The target is a YqcC-like domain-containing protein from Vibrio caribbeanicus.

Target sequence: MTSKRNLCKLLAELELQMKRVALWQAEPPDAEYLVSQQPFAMDRLEPSEWLQWVFIEKLRHQIGENLPIPEQFNISPYFEQCWQGDSRYLPILLILKKIDKGEGEC

Starting nanobody, numbered sequentially along the chain: EVQLVESGGGLVQAGGSLRLSCVASGIDIGSYMDAWYRQPPGNERDWVATILGGRGAYADSVKGRFTVSRDNAKNTLYLQMNSLEPEDTATYYCWDVFENIWGQGTLVTVSS

Here is the predicted structure of the unmutated complex.
Amino acid sequence: MTSKRNLCKLLAELELQMKRVALWQAEPPDAEYLVSQQPFAMDRLEPSEWLQWVFIEKLRHQIGENLPIPEQFNISPYFEQCWQGDSRYLPILLILKKIDKGEGEC
Amino acid sequence: EVQLVESGGGLVQAGGSLRLSCVASGIDIGSYMDAWYRQPPGNERDWVATILGGRGAYADSVKGRFTVSRDNAKNTLYLQMNSLEPEDTATYYCWDVFENIWGQGTLVTVSS
Repeated sequence: MTSKRNLCKLLAELELQMKRVALWQAEPPDAEYLVSQQPFAMDRLEPSEWLQWVFIEKLRHQIGENLPIPEQFNISPYFEQCWQGDSRYLPILLILKKIDKGEGEC
Repeated sequence: EVQLVESGGGLVQAGGSLRLSCVASGIDIGSYMDAWYRQPPGNERDWVATILGGRGAYADSVKGRFTVSRDNAKNTLYLQMNSLEPEDTATYYCWDVFENIWGQGTLVTVSS
């Protein structure tokens, strides 16, 4: 079960690991690709861009506005396949598994 | 409000094909990550396939046989299942990442 405090910690760890492997972007993609009414804009995003600019951004907004958040997710299987065989991304995959299971810091 | 309704299940012989549909209401299915799961009789739900953008990812047991897709105009997620095996017998569910909800499921029975 993930509390908002635990999710904040996991998102911060996720950002750190994405920075360490150069997946974290300083500037967002073109605003037209991030407009929420444009689901096909997500078709142009790399997996890491969706993770940063859609997933993390949405959760941080929900937490910051004290809005409901899901208690668990099931996103790690997708990223496990996308990054299969690339050991650079293992720390990120482990964090995504923790997010999926609702596990905070052990 | 937010609903996911699966359909297209049924009884099929081994080697056959089925296409499952998941119609969403209350959300735009193409805005986020969406997935198919299945629950074999007496077992836990297992991940089957996920679509994000135009990219699908698949469990090893279904790679090359199943294809996930979606039609944003119909707000519908699809699972094309080919070369079905008795081990594919399960209730199939669709799921959306942010709503964390499941539909009622659609039963697929594969006989040998």

All structures and outcomes here were computed, not measured, with each effect judged by comparing predicted interfaces.

## Variant 1

The nanobody first received p.Gly30Ala + p.Gly54Arg + p.Val97Leu. In CDR1, Gly30 had grazed target Pro39 and Met42; in CDR2, Gly54 had grazed target Asp43; and in CDR3, Val97 had barely reached target Phe55, Pro70, Phe73 and Ile75.

This was a better predicted binder and became the working design. Leu97 packed against target Trp50, Phe55 and Phe73, and Arg54 against Asp43, although binder Tyr32, Tyr37 and Trp95 each lost some packing. Leucine's longer reach into the aromatic patch and a positive charge beside an aspartate may both have helped.

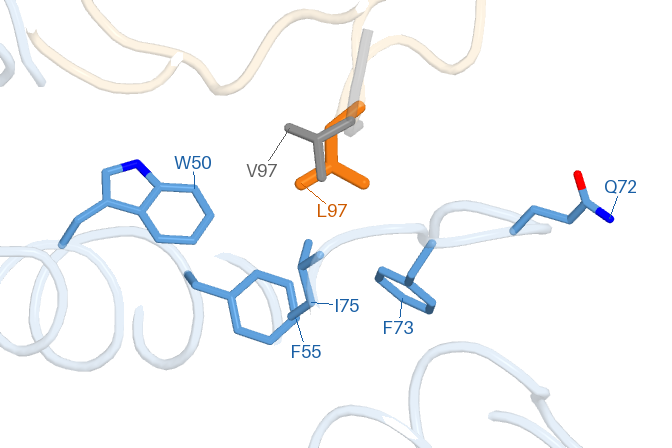
Close-up of p.Val97Leu near target Trp50, Phe55 and Phe73, with the old side chain gray, the new one orange and target residues blue. The close-ups each come from a single predicted structure, whose polar contacts are dashed; the text goes by what most predictions agree on, which may be fewer bonds.

## Variant 2

In CDR1, p.Ser31Leu + p.Met33Phe replaced a serine lying against target Met42 and a methionine packed on target Trp50, Ile75 and Tyr78.

The pair was predicted to be harmless but no improvement, and was not kept. Phe33 retained methionine's partners, suggesting room for another large hydrophobe, while Leu31 met target Gln37. Elsewhere, binder Trp95 gained packing but binder Arg55 lost its salt bridge to target Glu46.

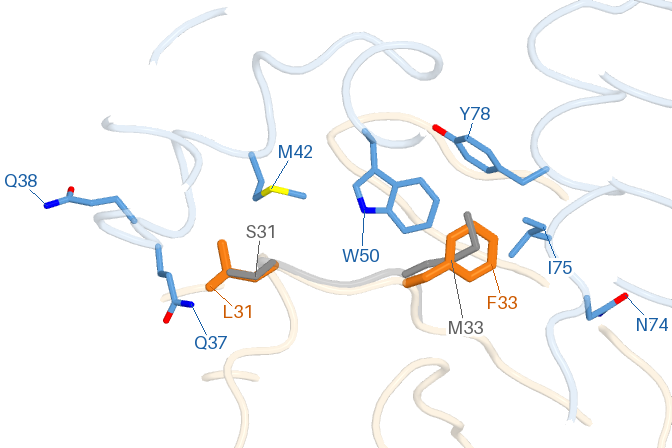
Positions of p.Ser31Leu and p.Met33Phe, with target Gln37, Met42, Trp50 and Tyr78.

## Variant 3

Next came p.Gly53Val + p.Arg55Thr + p.Tyr58Gly in CDR2. Gly53 had brushed target Met42 and Asp43, Arg55 had paired with Glu46 and packed on Pro47 and Tyr78, and Tyr58 had made a backbone hydrogen bond to Gln81.

The variant was a far poorer predicted binder and was dropped. It had no reliable pose from which to read contacts, though glycine at 58 may have loosened the backbone presented to target Gln81.

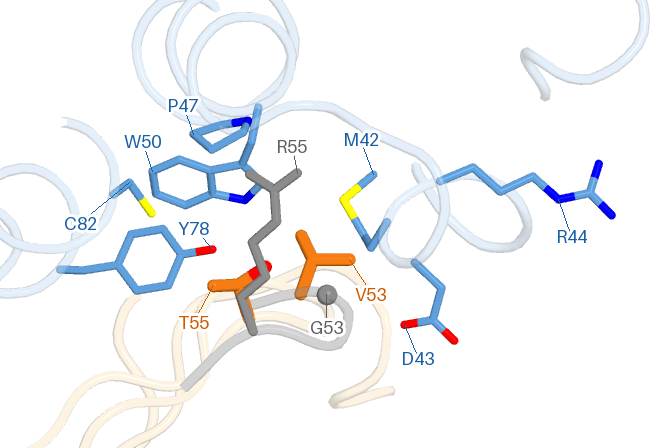
Mutations p.Gly53Val and p.Arg55Thr, overlaid on the earlier pose near target Met42, Asp43 and Pro47.

## Variant 4

With p.Thr50Ile + p.Arg55Ser, two CDR2 residues resting on target Tyr78 changed, one of them the arginine paired with target Glu46.

Predicted binding was essentially unchanged, and the working design stood. Ile50 packed on target Pro77 and Tyr78, and Ser55 hydrogen-bonded to Tyr78. The salt bridge seemed dispensable, at least with these contacts in exchange.

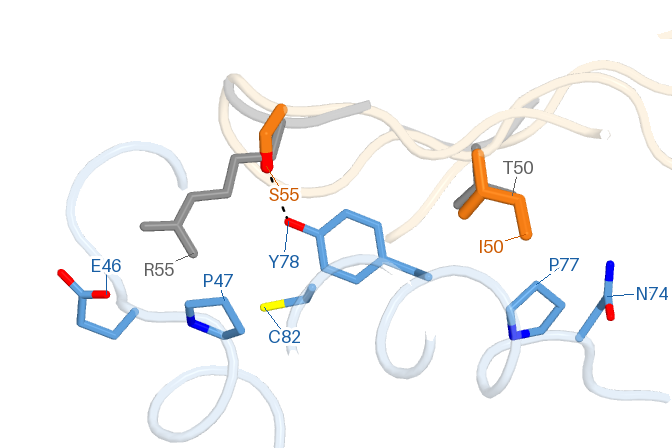
View of p.Thr50Ile and p.Arg55Ser with target Glu46, Pro77 and Tyr78.

## Variant 5

The combination p.Tyr32Lys + p.Leu52Phe + p.Leu97Trp touched every CDR. Tyr32 had only skimmed target Lys58. Leu52 had packed on target Trp50 and Tyr78, with a backbone hydrogen bond to the latter, and Leu97 had occupied the aromatic patch.

It was predicted to bind much more weakly, lacked a trustworthy pose and was discarded. Larger rings may have crowded the leucine sites, and the new lysine may have been repelled by target Lys58.

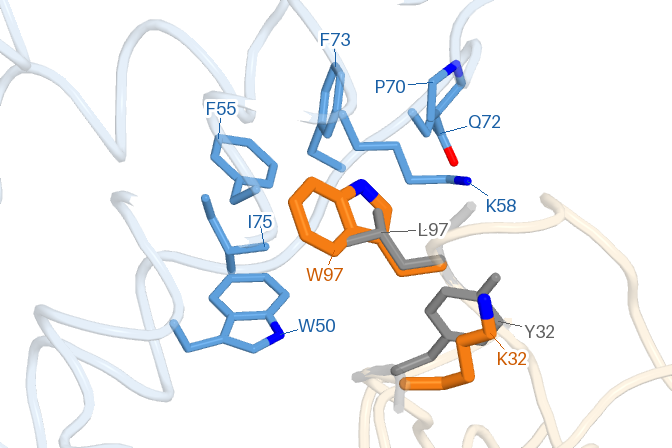
Mutations p.Leu97Trp and p.Tyr32Lys, laid onto the earlier pose by target Trp50, Phe55 and Lys58.

## Variant 6

In p.Arg54Lys + p.Ala57Asp + p.Tyr58His, the outgoing arginine had lain against target Asp43, the alanine against Tyr78 and Gln81, and the tyrosine's backbone had bonded to Gln81.

The set was predicted to be very harmful and was rejected. No convincing pose emerged; one possible cause was a carboxylate forced into alanine's close-packed position.

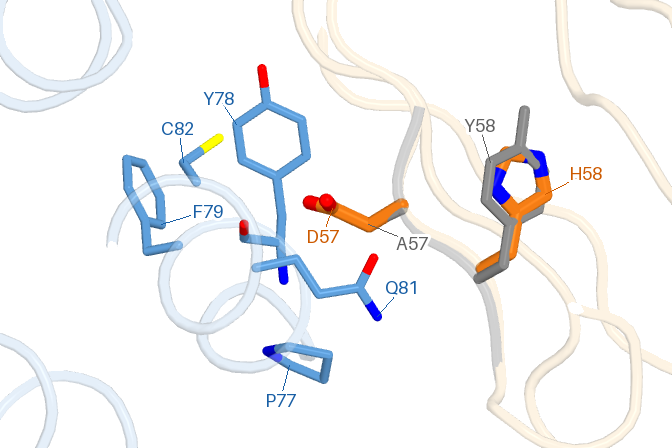
Mutations p.Ala57Asp and p.Tyr58His, placed on the earlier pose beside target Tyr78 and Gln81.

## Variant 7

For p.Asp28Met + p.Met33Val + p.Asn100Lys, Asp28 had no regular partner, Met33 sat against target Trp50, Ile75 and Tyr78, and CDR3 Asn100 just reached target Glu71.

A much poorer predicted binder resulted, with no dependable pose, and it was set aside. Valine may have been too short to span methionine's site, though the other mutations could equally have been responsible.

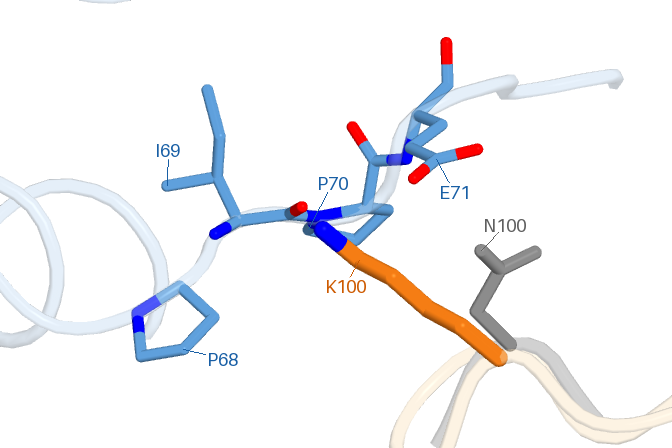
Mutation p.Asn100Lys, overlaid on the earlier pose near target Pro70 and Glu71.

## Variant 8

The pair p.Met33His + p.Phe98His altered that same methionine and a CDR3 phenylalanine packed on target Phe55, Lys58 and Leu59.

Binding was predicted to be far weaker, so neither was kept. The pose was uncertain, but polar imidazoles were plausibly poor substitutes at two largely hydrophobic sites.

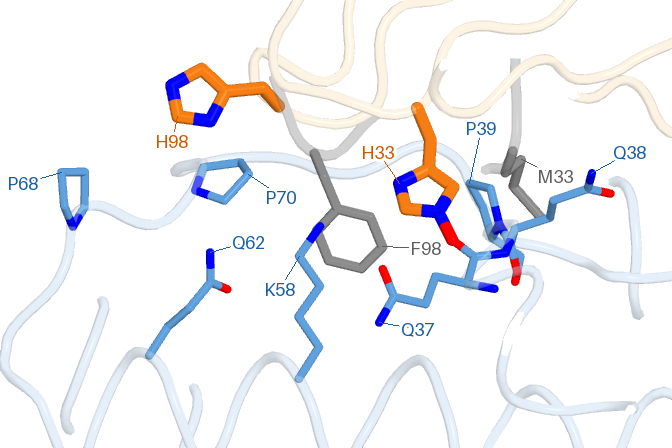
Close-up of p.Met33His and p.Phe98His with target Gln37, Lys58 and Pro70.

## Variant 9

Three CDR2 residues around target Tyr78 changed in p.Thr50Tyr + p.Leu52Ser + p.Arg55Tyr, with Leu52 also having covered target Trp50 and Arg55 having reached Glu46 and Pro47.

This was predicted to be strongly harmful and went no further. No pose could be trusted. Serine would have removed hydrophobic surface, while the tyrosines may have crowded its neighbors.

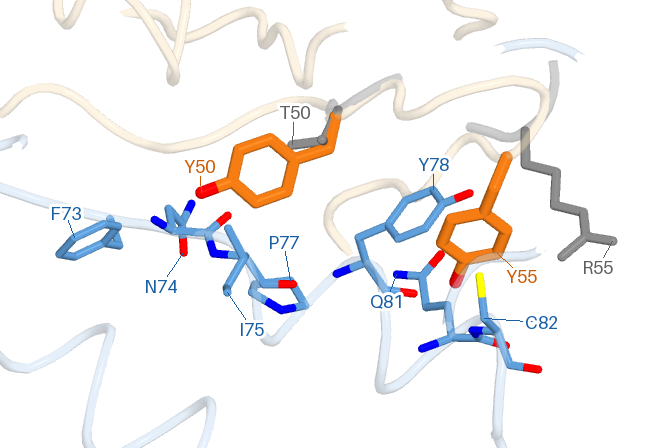
Mutations p.Thr50Tyr and p.Arg55Tyr, set on the earlier pose around target Pro77, Tyr78 and Cys82.

## Variant 10

The mutations p.Tyr32Phe + p.Leu52Tyr + p.Tyr58Ala revisited the light contact with target Lys58, the packing on Trp50 and Tyr78, and the backbone bond to Gln81, respectively.

The result, a far poorer predicted binder without a credible pose, was abandoned. As in variant 5, a ring at 52 may have fitted badly, though losing binder Tyr58 was another candidate.

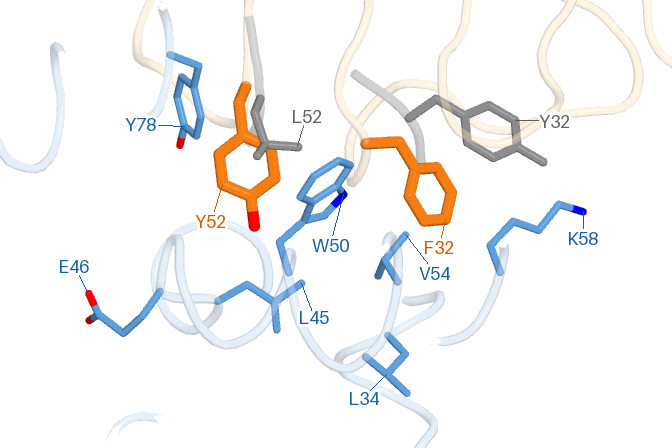
View of p.Tyr32Phe and p.Leu52Tyr with target Trp50, Lys58 and Tyr78.

## Variant 11

Before p.Ala30Asn + p.Gly53Leu, both binder residues had only grazed target Met42, with Gly53 also near Asp43.

The variant was predicted to bind more tightly and became the working design. Leu53 packed on target Met42, Asp43, Leu45, Pro47 and Trp50, whereas Asn30 merely skimmed the stretch from Gln38 to Asp43. Binder Leu97 lost its contact with Trp50. Filling the space beside glycine was the likelier source of the gain, though it was not isolated. Variant 3's valine here had been shorter, branched nearer the backbone and accompanied by other mutations.

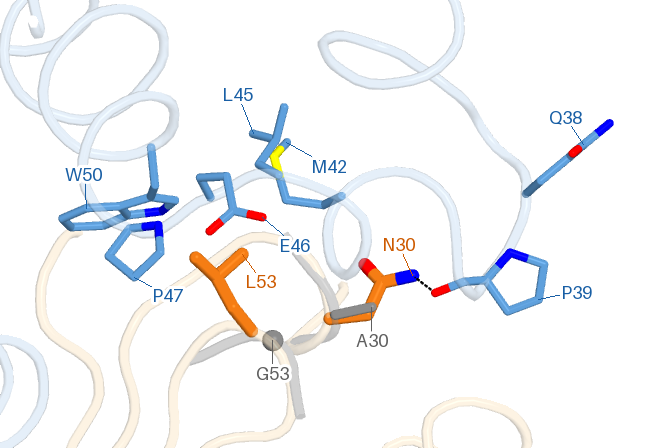
Positions of p.Ala30Asn and p.Gly53Leu, with target Pro39, Met42, Pro47 and Trp50.

## Variant 12

Then p.Arg55Leu + p.Asn100Val removed the arginine spanning target Glu46, Pro47 and Tyr78, and an asparagine lightly touching target Pro70 through Gln72.

Predicted to bind much more weakly, it was not retained. Leu55 barely reached target Tyr78 and binder Leu53 slipped off Pro47, although Val100 packed on Pro70 and some contacts appeared elsewhere. Unlike the earlier serine, leucine offered no hydrogen bond in place of the salt bridge, but the contacts did not fully explain so large a drop.

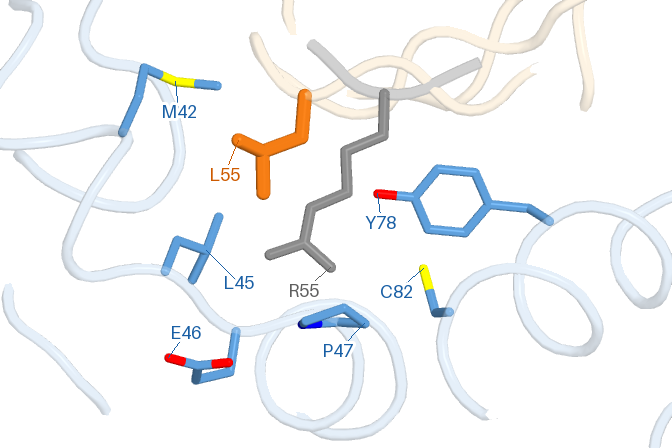
Close-up of p.Arg55Leu near target Glu46, Pro47 and Tyr78.

## Variant 13

Within CDR1, p.Asn30Ala + p.Ser31Leu + p.Met33Leu changed the loosely engaged asparagine, the serine on target Met42 and the methionine on target Trp50, Ile75 and Tyr78.

The trio was predicted to be very harmful and was dropped. With no reliable pose, the cause was unclear, especially as Ala30 and Leu31 had coexisted in variant 2.

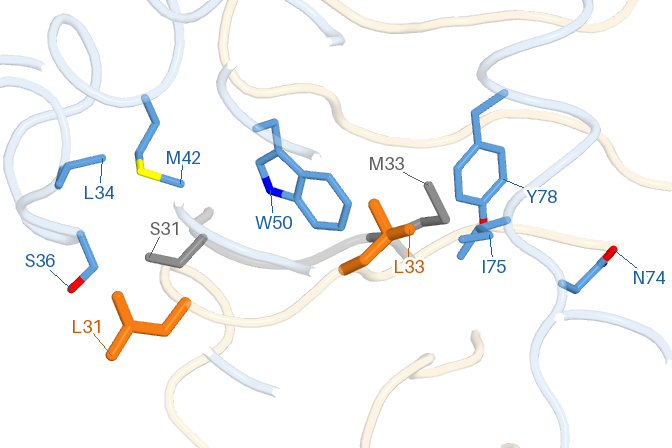
Mutations p.Ser31Leu and p.Met33Leu with target Leu34, Met42, Trp50 and Tyr78.

## Variant 14

The related p.Ser31Leu + p.Met33Leu + p.Asp34Asn replaced the same serine and methionine, left Asn30 alone and changed an aspartate with no steady target contact.

It was predicted to be harmless, with no gain, so the working design stayed. Leu31 packed on target Leu34 and made a backbone hydrogen bond to Trp50, while Leu33 kept Trp50 and Ile75 but lost Tyr78. Binder Asn34 remained unengaged. The leucines were therefore tolerable in this setting, and the contrast with variant 13 lay at binder position 30, 34 or both.

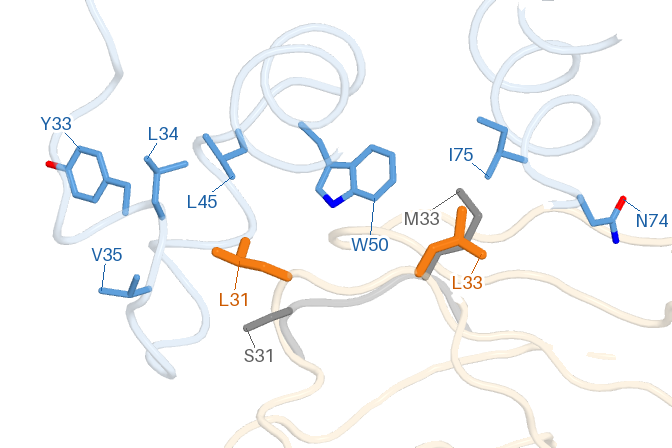
Mutations p.Ser31Leu and p.Met33Leu beside target Leu34, Trp50 and Ile75.

## Variant 15

In p.Leu52Asp + p.Leu97Tyr + p.Asn100His, Leu52 had covered target Trp50 and Tyr78, Leu97 had lain on Phe55, Pro70 and Phe73, and Asn100 had brushed the Pro70 loop.

This much poorer predicted binder had no settled pose and was rejected. Burying a charge against aromatic rings would be costly, and tyrosine may have been too bulky at 97.

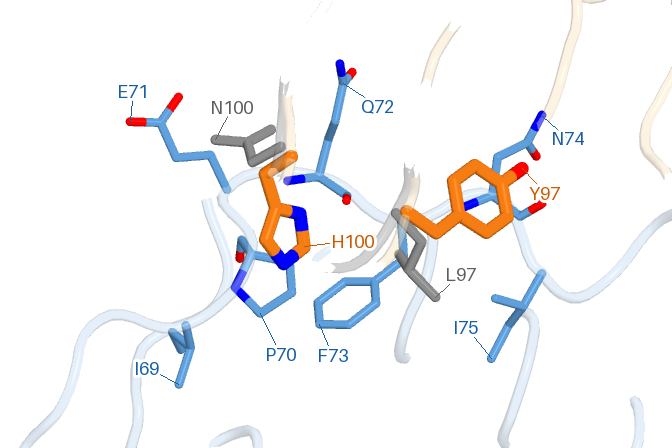
Mutations p.Leu97Tyr and p.Asn100His, laid onto the earlier pose near target Pro70, Glu71 and Phe73.

## Variant 16

The pair p.Tyr58Asn + p.Leu97Lys altered the residue backbone-bonded to target Gln81 and the leucine on target Phe55, Pro70 and Phe73.

Far weaker binding was predicted, again without a convincing pose, and the pair was discarded. Lysine's charge probably suited the hydrophobic patch poorly, although every variant lacking binder Tyr58 had also fared badly.

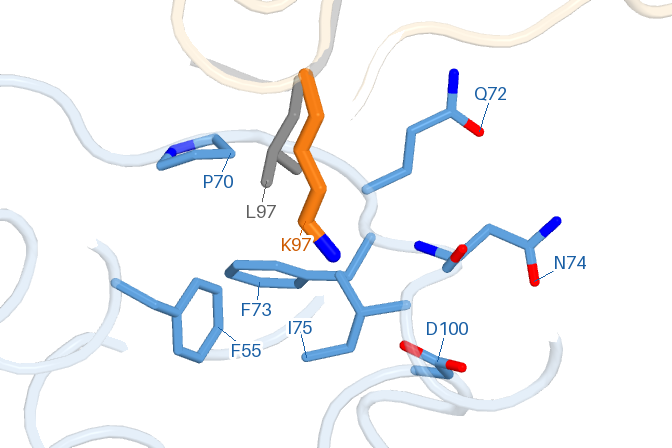
Mutation p.Leu97Lys, overlaid on the earlier pose by target Phe55, Pro70 and Phe73.

## Variant 17

Back in CDR1, p.Ile29Leu + p.Ser31Leu + p.Tyr32Ser changed an isoleucine with no steady partner, the serine on target Met42 and the tyrosine skimming target Lys58.

The set was predicted to be helpful and was carried forward. Leu31 again packed on target Leu34 and bonded through its backbone to Trp50, while Leu29 and Ser32 made no lasting contacts. Binder Asp28 and Asn30 gained hydrogen bonds to target Gln37 and the Ser36 backbone, respectively. Binder Leu97 regained target Trp50, though Leu53 lost Met42 and Phe98 lost Leu59. Since Leu31 had brought no gain in earlier combinations, its new neighbors may have helped reseat the loop.

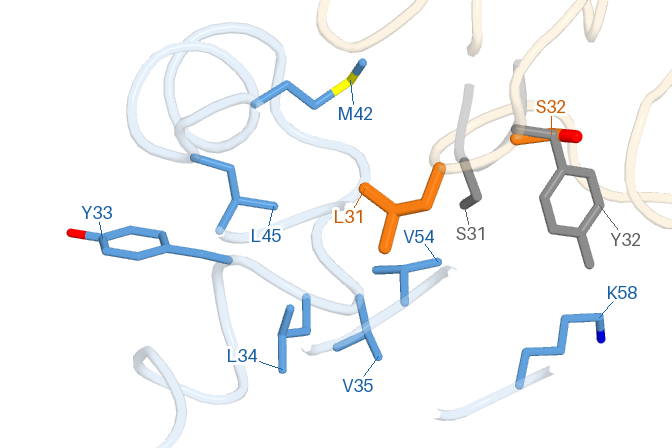
View of p.Ser31Leu and p.Tyr32Ser with target Leu34, Met42 and Lys58.

## What the predictions favor

Variant 17 was the best overall, a far better predicted binder than the starting nanobody, with a moderately confident modelled interface.

Final sequence: EVQLVESGGGLVQAGGSLRLSCVASGIDLNLSMDAWYRQPPGNERDWVATILLRRGAYADSVKGRFTVSRDNAKNTLYLQMNSLEPEDTATYYCWDLFENIWGQGTLVTVSS

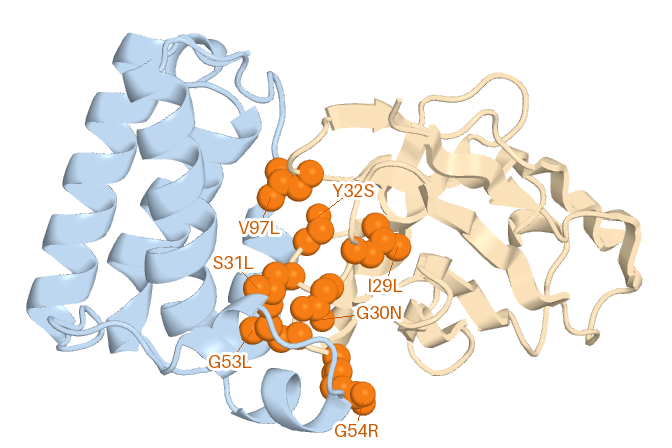
The whole final complex, with the target pale blue, the binder pale orange and side chains that differ from the start as orange spheres.

The predictions favored hydrophobic cover of target Trp50, Phe55, Phe73 and Tyr78, supplied by binder leucines at 52, 53 and 97, Phe98, Trp95 and a sizeable hydrophobe at 33, where methionine was retained. Binder Leu31 extended this cover to target Leu34, and framework Trp47 to Pro77. Around the edge, they favored polar partners: binder Arg54 in a salt bridge with target Asp43, Asp28 and Asn30 bonding to Gln37 and Ser36, Tyr37 to Asn74, and the Tyr58 backbone to Gln81. Position 55 accepted arginine or serine near target Tyr78.

They disfavored rings or charges at binder positions 52 and 97, serine at 52, histidine at 33 and 98, aspartate at 57, and replacing Tyr58 or Asn100. Because mutations always came in groups, these cautions apply most firmly to the combinations tried.